Nanobody mutants against a Duganella RelE/ParE family toxin

The target was a type II toxin-antitoxin system RelE/ParE family toxin from Duganella, possibly one domain of it.

Target sequence: MTLPITFDPAATADVVDAVHWYEGQRKGLGARFYAEMTRVVKLAAAHPLRYPLTQSDIRRISLHRFPYSIYFRVEPKRLVVLAVFHARRNPSRLTP

Starting nanobody, numbered sequentially along the chain: QVQLVESGGGLVQPGGSLRLSCAASGFTISEVAIGWYRQAPGKQRELVARFLFGRPRGYADSVKGRFTISGDNAKNTVYLQMNSLKPEDTAVYYCNALLLNLTDPDGLKIYWGQGTQVTVSS

Folding the sequences together gives this model.
Amino acid sequence: MTLPITFDPAATADVVDAVHWYEGQRKGLGARFYAEMTRVVKLAAAHPLRYPLTQSDIRRISLHRFPYSIYFRVEPKRLVVLAVFHARRNPSRLTP
Amino acid sequence: QVQLVESGGGLVQPGGSLRLSCAASGFTISEVAIGWYRQAPGKQRELVARFLFGRPRGYADSVKGRFTISGDNAKNTVYLQMNSLKPEDTAVYYCNALLLNLTDPDGLKIYWGQGTQVTVSS
């Protein structure tokens, strides 16, 4: 069973920022980042409870070819992506 | 058909102002991510302002306080108001749109305008 996926506006901005950055580095690299990011989010939505909690109800899954992690929450009827952060970034936006 | 057309560039003296327009067709500006980039001769392309899903998102440090991004939904146009222009603002300015279907790994489409020249000199 695959949960419907929702991106928080802040997480969507994270994706856009990453795509913009990678496209600035090399044409087409933003599209490759985007493709892996969406595949990984779909994997999380299909197996939402397999991924470890980082705090409270927030879970994390990492990309393979890009140094980014996806932070998400599992709700009864959906998976909510909360952040898409570079691995060196402190996830301060996710803490109270 | 998706199209972005920039206009409003030109020659202006230091301290002057210009307003760039990015007229969009084939999508609604409030539903996509829009960016203004600039590229000076011999330099890498630089993101200067972002307009995400109908709202300003942020500015490059080099233009904060001088540049303002805005949108007109009725005209489906995003504007970049550039004040207090400096010689280092001289560049070709490009409008960019990211159309995202976040449920599809192939759902990112990237569109660029043709560019408009801004020259700041005496």

All structures and binding effects described here were computed, not measured.

The first mutant had phenylalanine in place of Arg50 (CDR2), which formed a salt bridge with the target's Asp17, and lysine in place of Leu108 (CDR3), which lay against the target's Val19, Ala31 and Tyr34. Predicted binding was sharply down, and no reliable pose emerged. Removing a charge pair while putting a charge on a hydrophobic patch was probably costly.

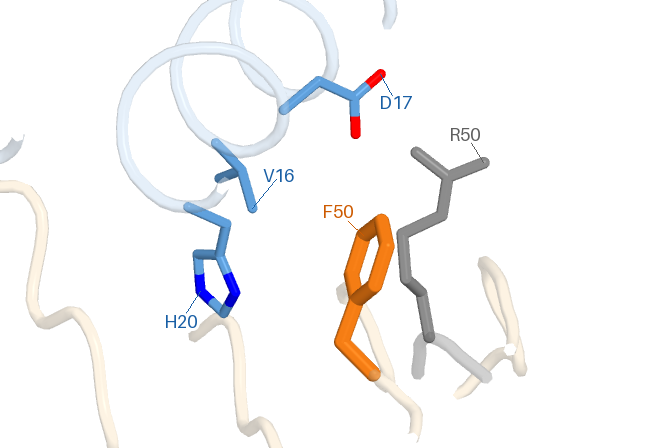
Phenylalanine in place of Arg50 near the target's Val16, Asp17 and His20, with the old side chain gray, the new one orange and target residues blue. In every panel, a dashed line is a polar contact in that particular model; only those that persist from model to model count as bonds in the text.

Next came valine in place of both Leu108 and Leu102, a CDR3 residue that touched the target's Phe7 and Tyr34. The predicted effect against the parent was neutral. The pose shifted, with Val102 meeting the target's Thr38 and Val108 keeping only Tyr34. New contacts elsewhere may have offset the shorter side chains.

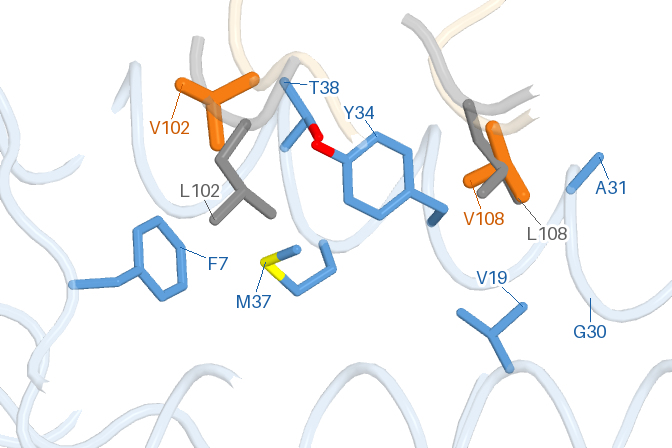
Valine at 102 and 108, with the target's Phe7, Tyr34 and Thr38.

In CDR3, alanine went in place of Leu98, which covered the target's Val16, Val19 and His20, and tyrosine in place of Leu100, which touched its Tyr34. Under these mutations, computed affinity went down. Tyr100 added the target's Val16, but Ala98 made no lasting contact, so lost hydrophobic packing was the likely cause.

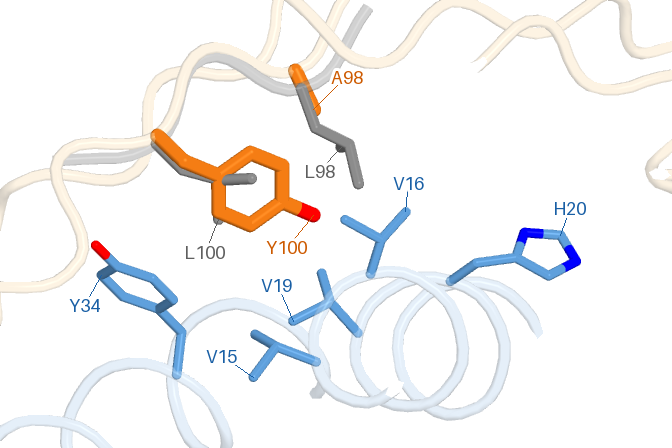
Alanine at 98 and tyrosine at 100, with the target's Val16, Val19, His20 and Tyr34.

Arginine in place of Leu98 and tyrosine in place of Leu102 altered two of those packing leucines together. Predicted affinity came out flat, but in a different pose. Arg98 formed a salt bridge with the target's Asp14, and Tyr102 met its Arg89. This said little about whether either residue suited the original site.

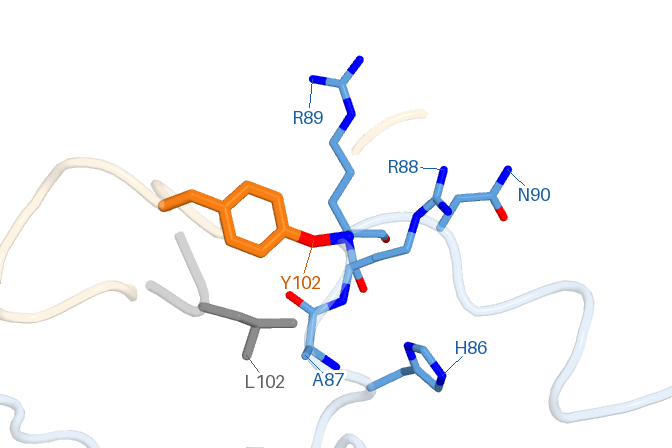
Tyrosine at 102 near the target's His86 to Asn90, with the old binder overlaid on the new pose.

Another mutant had proline in place of Arg57 (CDR2), a second salt-bridge partner of the target's Asp17, and methionine in place of Leu100, beside its Tyr34. Modelled affinity improved, and this became the parent. Pro57 made no stable contact, while Met100 reached both Val16 and Tyr34 on the target. Flexible methionine may have fitted that surface better, and the second salt bridge appeared dispensable.

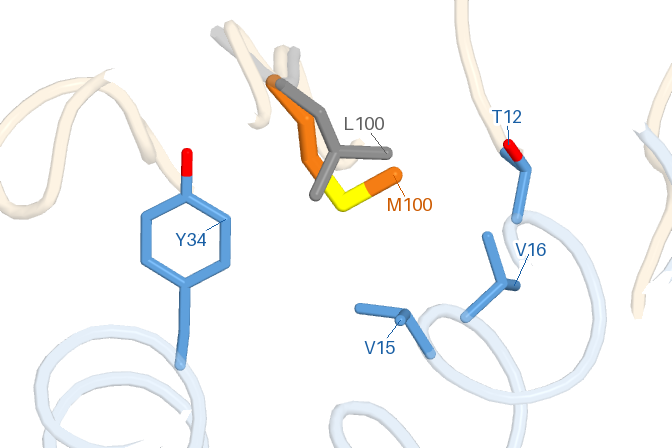
Methionine at 100, with the target's Val16 and Tyr34.

Asparagine in place of Asp104, which had a backbone hydrogen bond with the target's Tyr34, accompanied leucine in place of Pro105, which rested on its Thr38 and Lys42. Predicted binding was flat. Leu105 also reached the target's Phe7 and Val41, but rearranged CDR3 backbone bonds to Tyr34 may have cancelled the benefit.

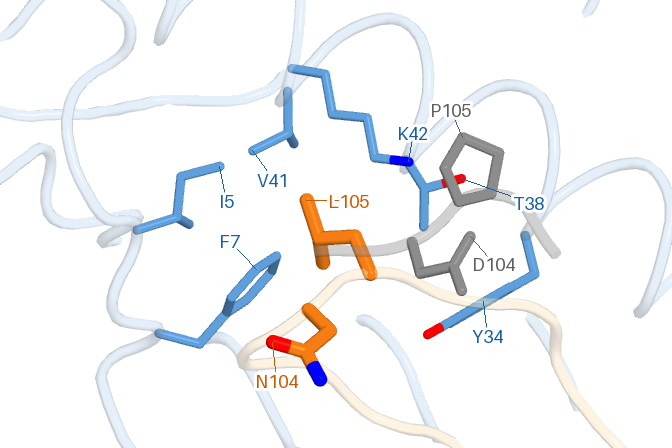
Leucine at 105 and asparagine at 104 near the target's Phe7, Tyr34 and Val41, with the old binder overlaid on the new pose.

Leucine in place of Pro105 was then paired with valine in place of Thr103, which only grazed the target's Ile5 and Lys42. The computed effect was neutral. Leu105 again spread onto the target's Phe7 and Val41, while Val103 made no lasting contact. Asp104 lost its backbone bond, perhaps offsetting the extra packing.

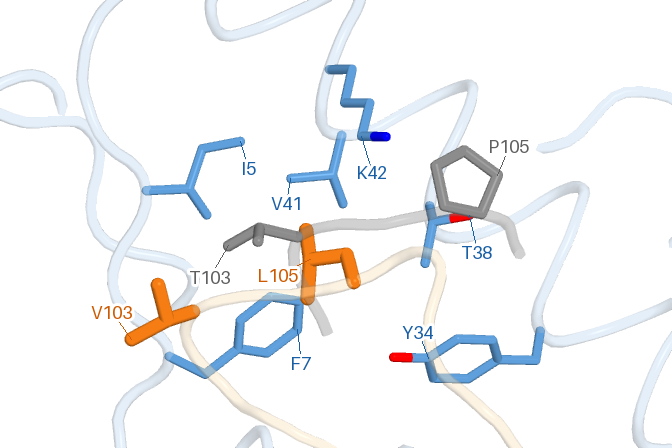
Leucine at 105 and valine at 103 near the target's Phe7, Val41 and Lys42, with the old binder overlaid on the new pose.

Valine in place of Thr103 returned with valine in place of Leu108, which in this parent touched the target's Ala31 and Tyr34. Predicted affinity went down steeply. Val108 kept both contacts, and Val103 made a backbone bond with the target's Lys42, which Pro105 no longer touched. These small changes did not explain so large a drop.

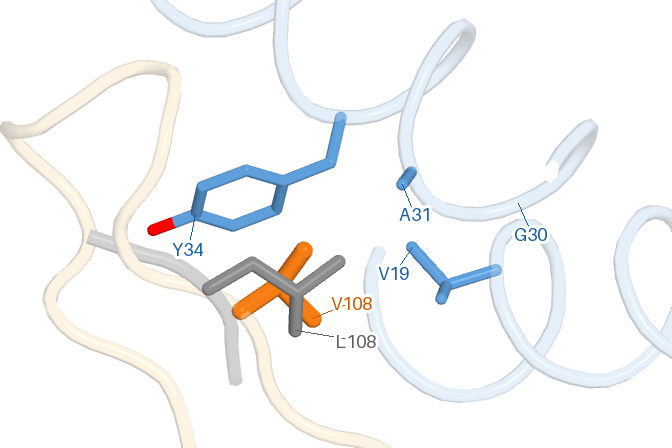
Valine at 108, with the target's Ala31 and Tyr34.

Glutamine in place of Asp104 and tryptophan in place of Leu108 changed two neighbours of the target's Tyr34. Modelled affinity came out level. Gln104 kept the backbone bond, and Trp108 added the target's Val19, Glu23 and Gly30. The ring evidently had room, but the binder's Tyr37 lost its hydrogen bonds to the target's His20, possibly cancelling any gain.

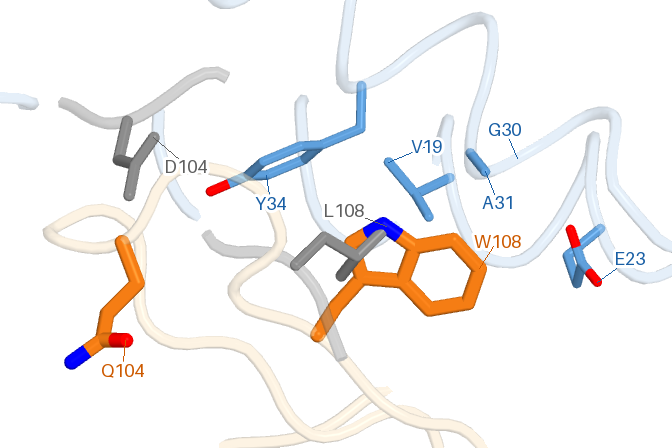
Tryptophan at 108 and glutamine at 104, with the target's Val19, Glu23 and Tyr34.

The following mutant had alanine in place of Gly35 (CDR1), which brushed the target's His20, and aspartate in place of Gly107 (CDR3), which brushed its Tyr34. Predicted affinity declined. Ala35 packed against that histidine, and Asp107 found no steady partner. The contacts gave no clear cause, though either site may have needed glycine's small size or backbone freedom.

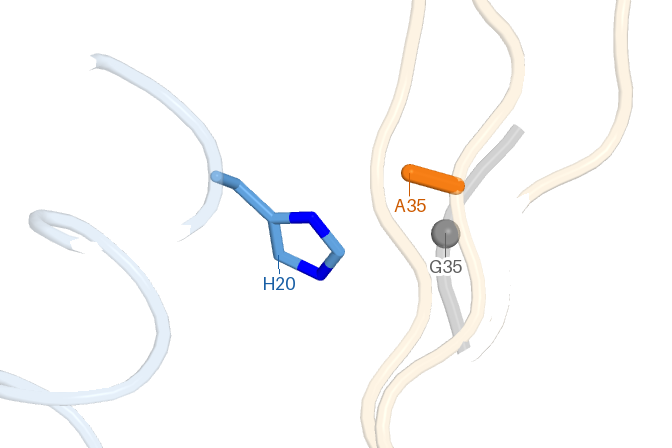
Alanine at 35, with the target's His20.

Phenylalanine went in place of Leu102, which now touched the target's Phe7, Thr12 and Tyr34, and tyrosine in place of Pro105, on its Thr38 and Lys42. Computed binding was down. Phe102 traded the target's Tyr34 for Val15, Tyr105 made only glancing contacts, and Asp104 lost its backbone bond. The rigid rings probably fitted this surface poorly.

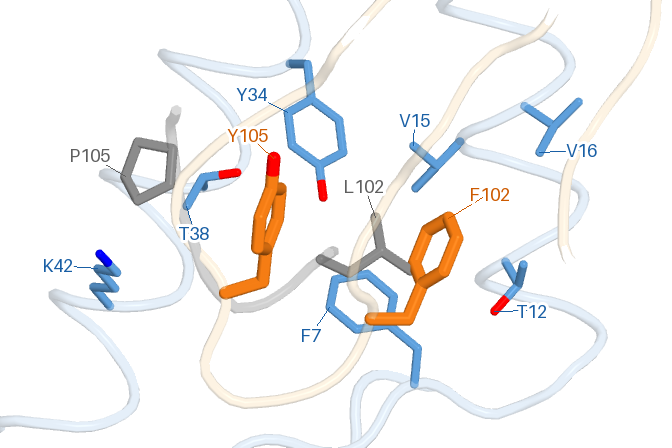
Phenylalanine at 102 and tyrosine at 105, with the target's Phe7, Val15, Tyr34 and Thr38.

Tryptophan in place of Leu102 came with threonine in place of Gly107, both beside the target's Tyr34. The predicted effect was a large reduction. Trp102 also traded that tyrosine for the target's Val15, Thr107 made no stable contact, and Asn101 and Asp104 both lost their backbone bonds. Added bulk may have displaced the loop.

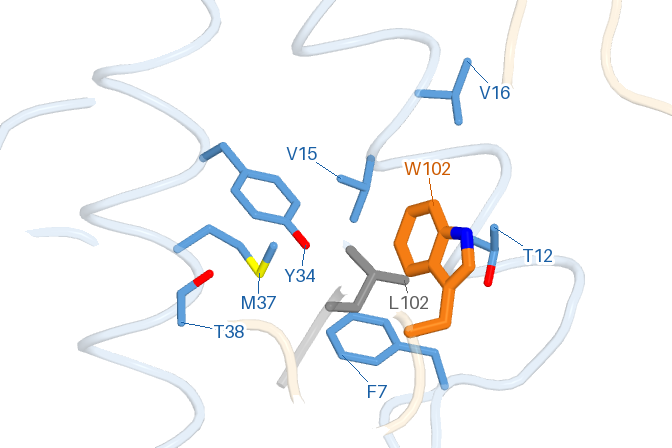
Tryptophan at 102, with the target's Phe7, Val15 and Tyr34.

Glutamate in place of Ala33 (CDR1), which touched the target's Val16, was combined with lysine in place of Leu102, against its Phe7, Thr12 and Tyr34. Modelled affinity fell heavily, and no dependable pose was found. Both mutations put charges on largely nonpolar surface, where shedding water would be expensive.

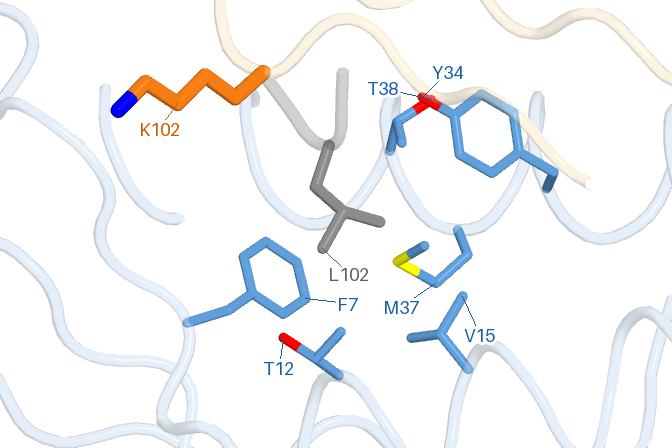
Lysine at 102 near the target's Phe7, Thr12 and Tyr34, with the mutant overlaid on the earlier pose.

Isoleucine in place of Arg55 (CDR2), which skimmed the target's Pro9, Ala10 and Ala13, accompanied leucine in place of Pro105, on its Thr38 and Lys42. Predicted affinity came out higher, and both mutations were carried forward. On the target, Ile55 packed against Pro9 and Thr12, while Leu105 added Ile5, Phe7 and Val41. Broader hydrophobic contact probably helped, but Leu105 had been neutral in other pairings and could not be credited alone.

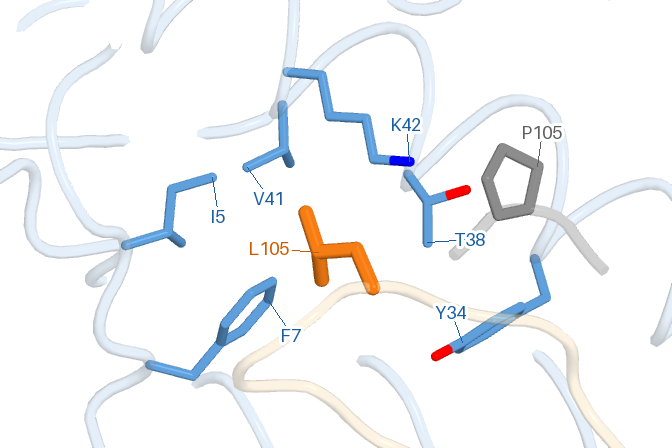
Leucine at 105 near the target's Ile5, Phe7 and Val41, with the old binder overlaid on the new pose.

Glutamine in place of Gly35 and threonine in place of Leu98 changed two residues facing the target's His20, the leucine also touching its Val19. Computed affinity declined. Both new residues hydrogen-bonded to that histidine, but Thr98 and the framework's Leu47 no longer packed against it. The polar bonds apparently did not repay the lost hydrophobic cover.

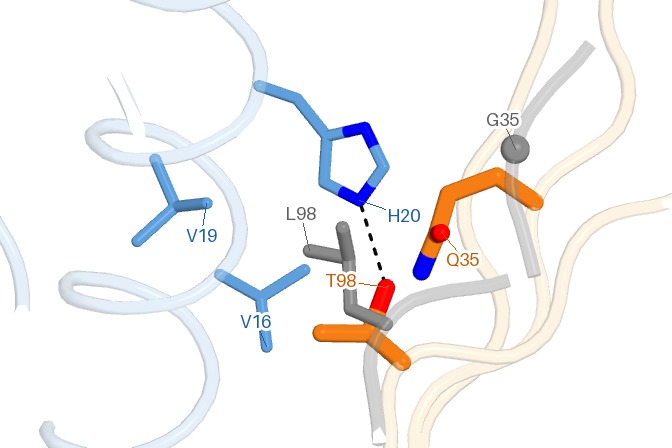
Threonine at 98 and glutamine at 35, with the target's Val16, Val19 and His20.

Serine went in place of Ala33, beside the target's Val16, and isoleucine in place of Leu108, on its Ala31 and Tyr34. Predicted binding was up, making this the new parent. Both positions kept those contacts, and Ser33 added a hydrogen bond to the target's His20. Gaining a bond without giving up packing may explain the result, though neither mutation was tested alone.

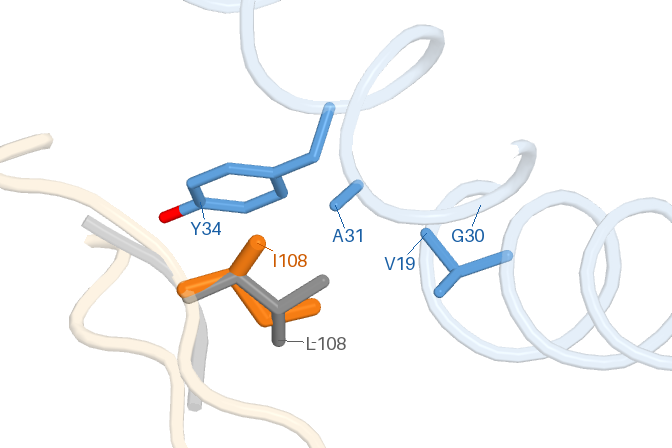
Isoleucine at 108, with the target's Ala31 and Tyr34.

Asparagine in place of Ser33, by the target's Val16 and His20, was paired with tryptophan in place of Arg50, which met its Asp17 and His20. The modelled effect was a reduction. Asn33 kept serine's contacts, and Trp50 packed widely but offered the aspartate only a hydrogen bond. Losing the salt bridge was the likely cost.

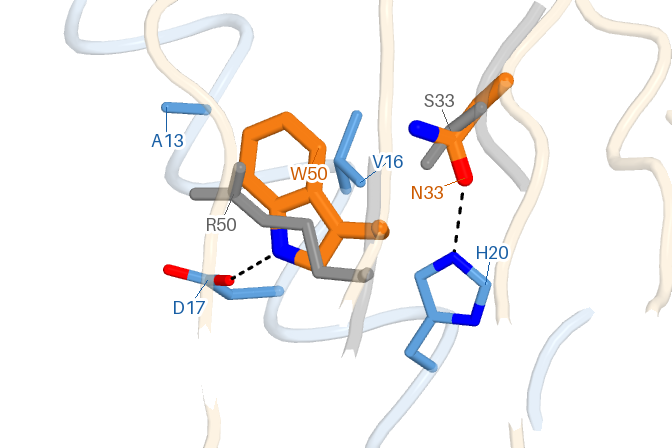
Tryptophan at 50 and asparagine at 33, with the target's Val16, Asp17 and His20.

Phenylalanine went in place of Tyr59 (CDR2), which had no stable target contact, and aspartate in place of Asn101 (CDR3), which grazed the target's Tyr34. Predicted affinity held steady. Phe59 made a backbone-to-backbone bond with the target's Thr95, and Asp101 still only grazed Tyr34. Both side chains seemed peripheral.

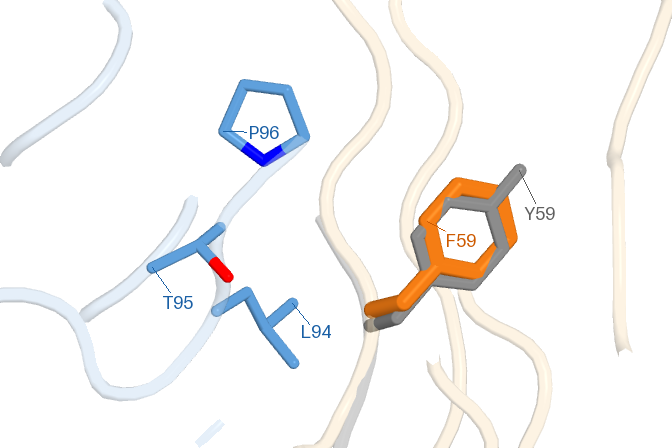
Phenylalanine at 59, with the target's Leu94, Thr95 and Pro96.

The best design carried Ser33, Ile55, Pro57, Met100, Leu105 and Ile108. It was predicted to bind far better than the starting nanobody, with a confidently modelled interface.

Final sequence: QVQLVESGGGLVQPGGSLRLSCAASGFTISEVSIGWYRQAPGKQRELVARFLFGIPPGYADSVKGRFTISGDNAKNTVYLQMNSLKPEDTAVYYCNALLMNLTDLDGIKIYWGQGTQVTVSS

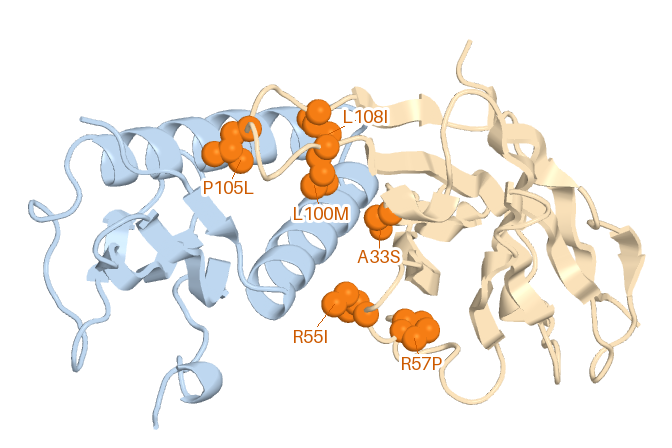
The final complex, with the target pale blue, the binder pale orange and side chains that differ from the start as orange spheres.

The predictions favored aliphatic CDR3 side chains across the target's helical face: Leu98 on Val19 and His20, Met100 on Val16 and Tyr34, Leu102 on Phe7, Thr12 and Tyr34, Leu105 on the patch around Phe7 and Val41, and Ile108 on Ala31 and Tyr34. They also favored keeping the binder's Arg50 paired with the target's Asp17, and hydrogen bonds from the binder's Ser33 and Tyr37 to the target's His20.

Since mutations came in pairs, the cautions are inferences. The predictions argued against charges at binder positions 33, 102 and 108, aromatic rings at 50, 102 and 105 in this pose, small residues at 98, and replacing Gly35 or Gly107. Extra contacts often brought no predicted gain when existing packing or hydrogen bonds were lost in exchange.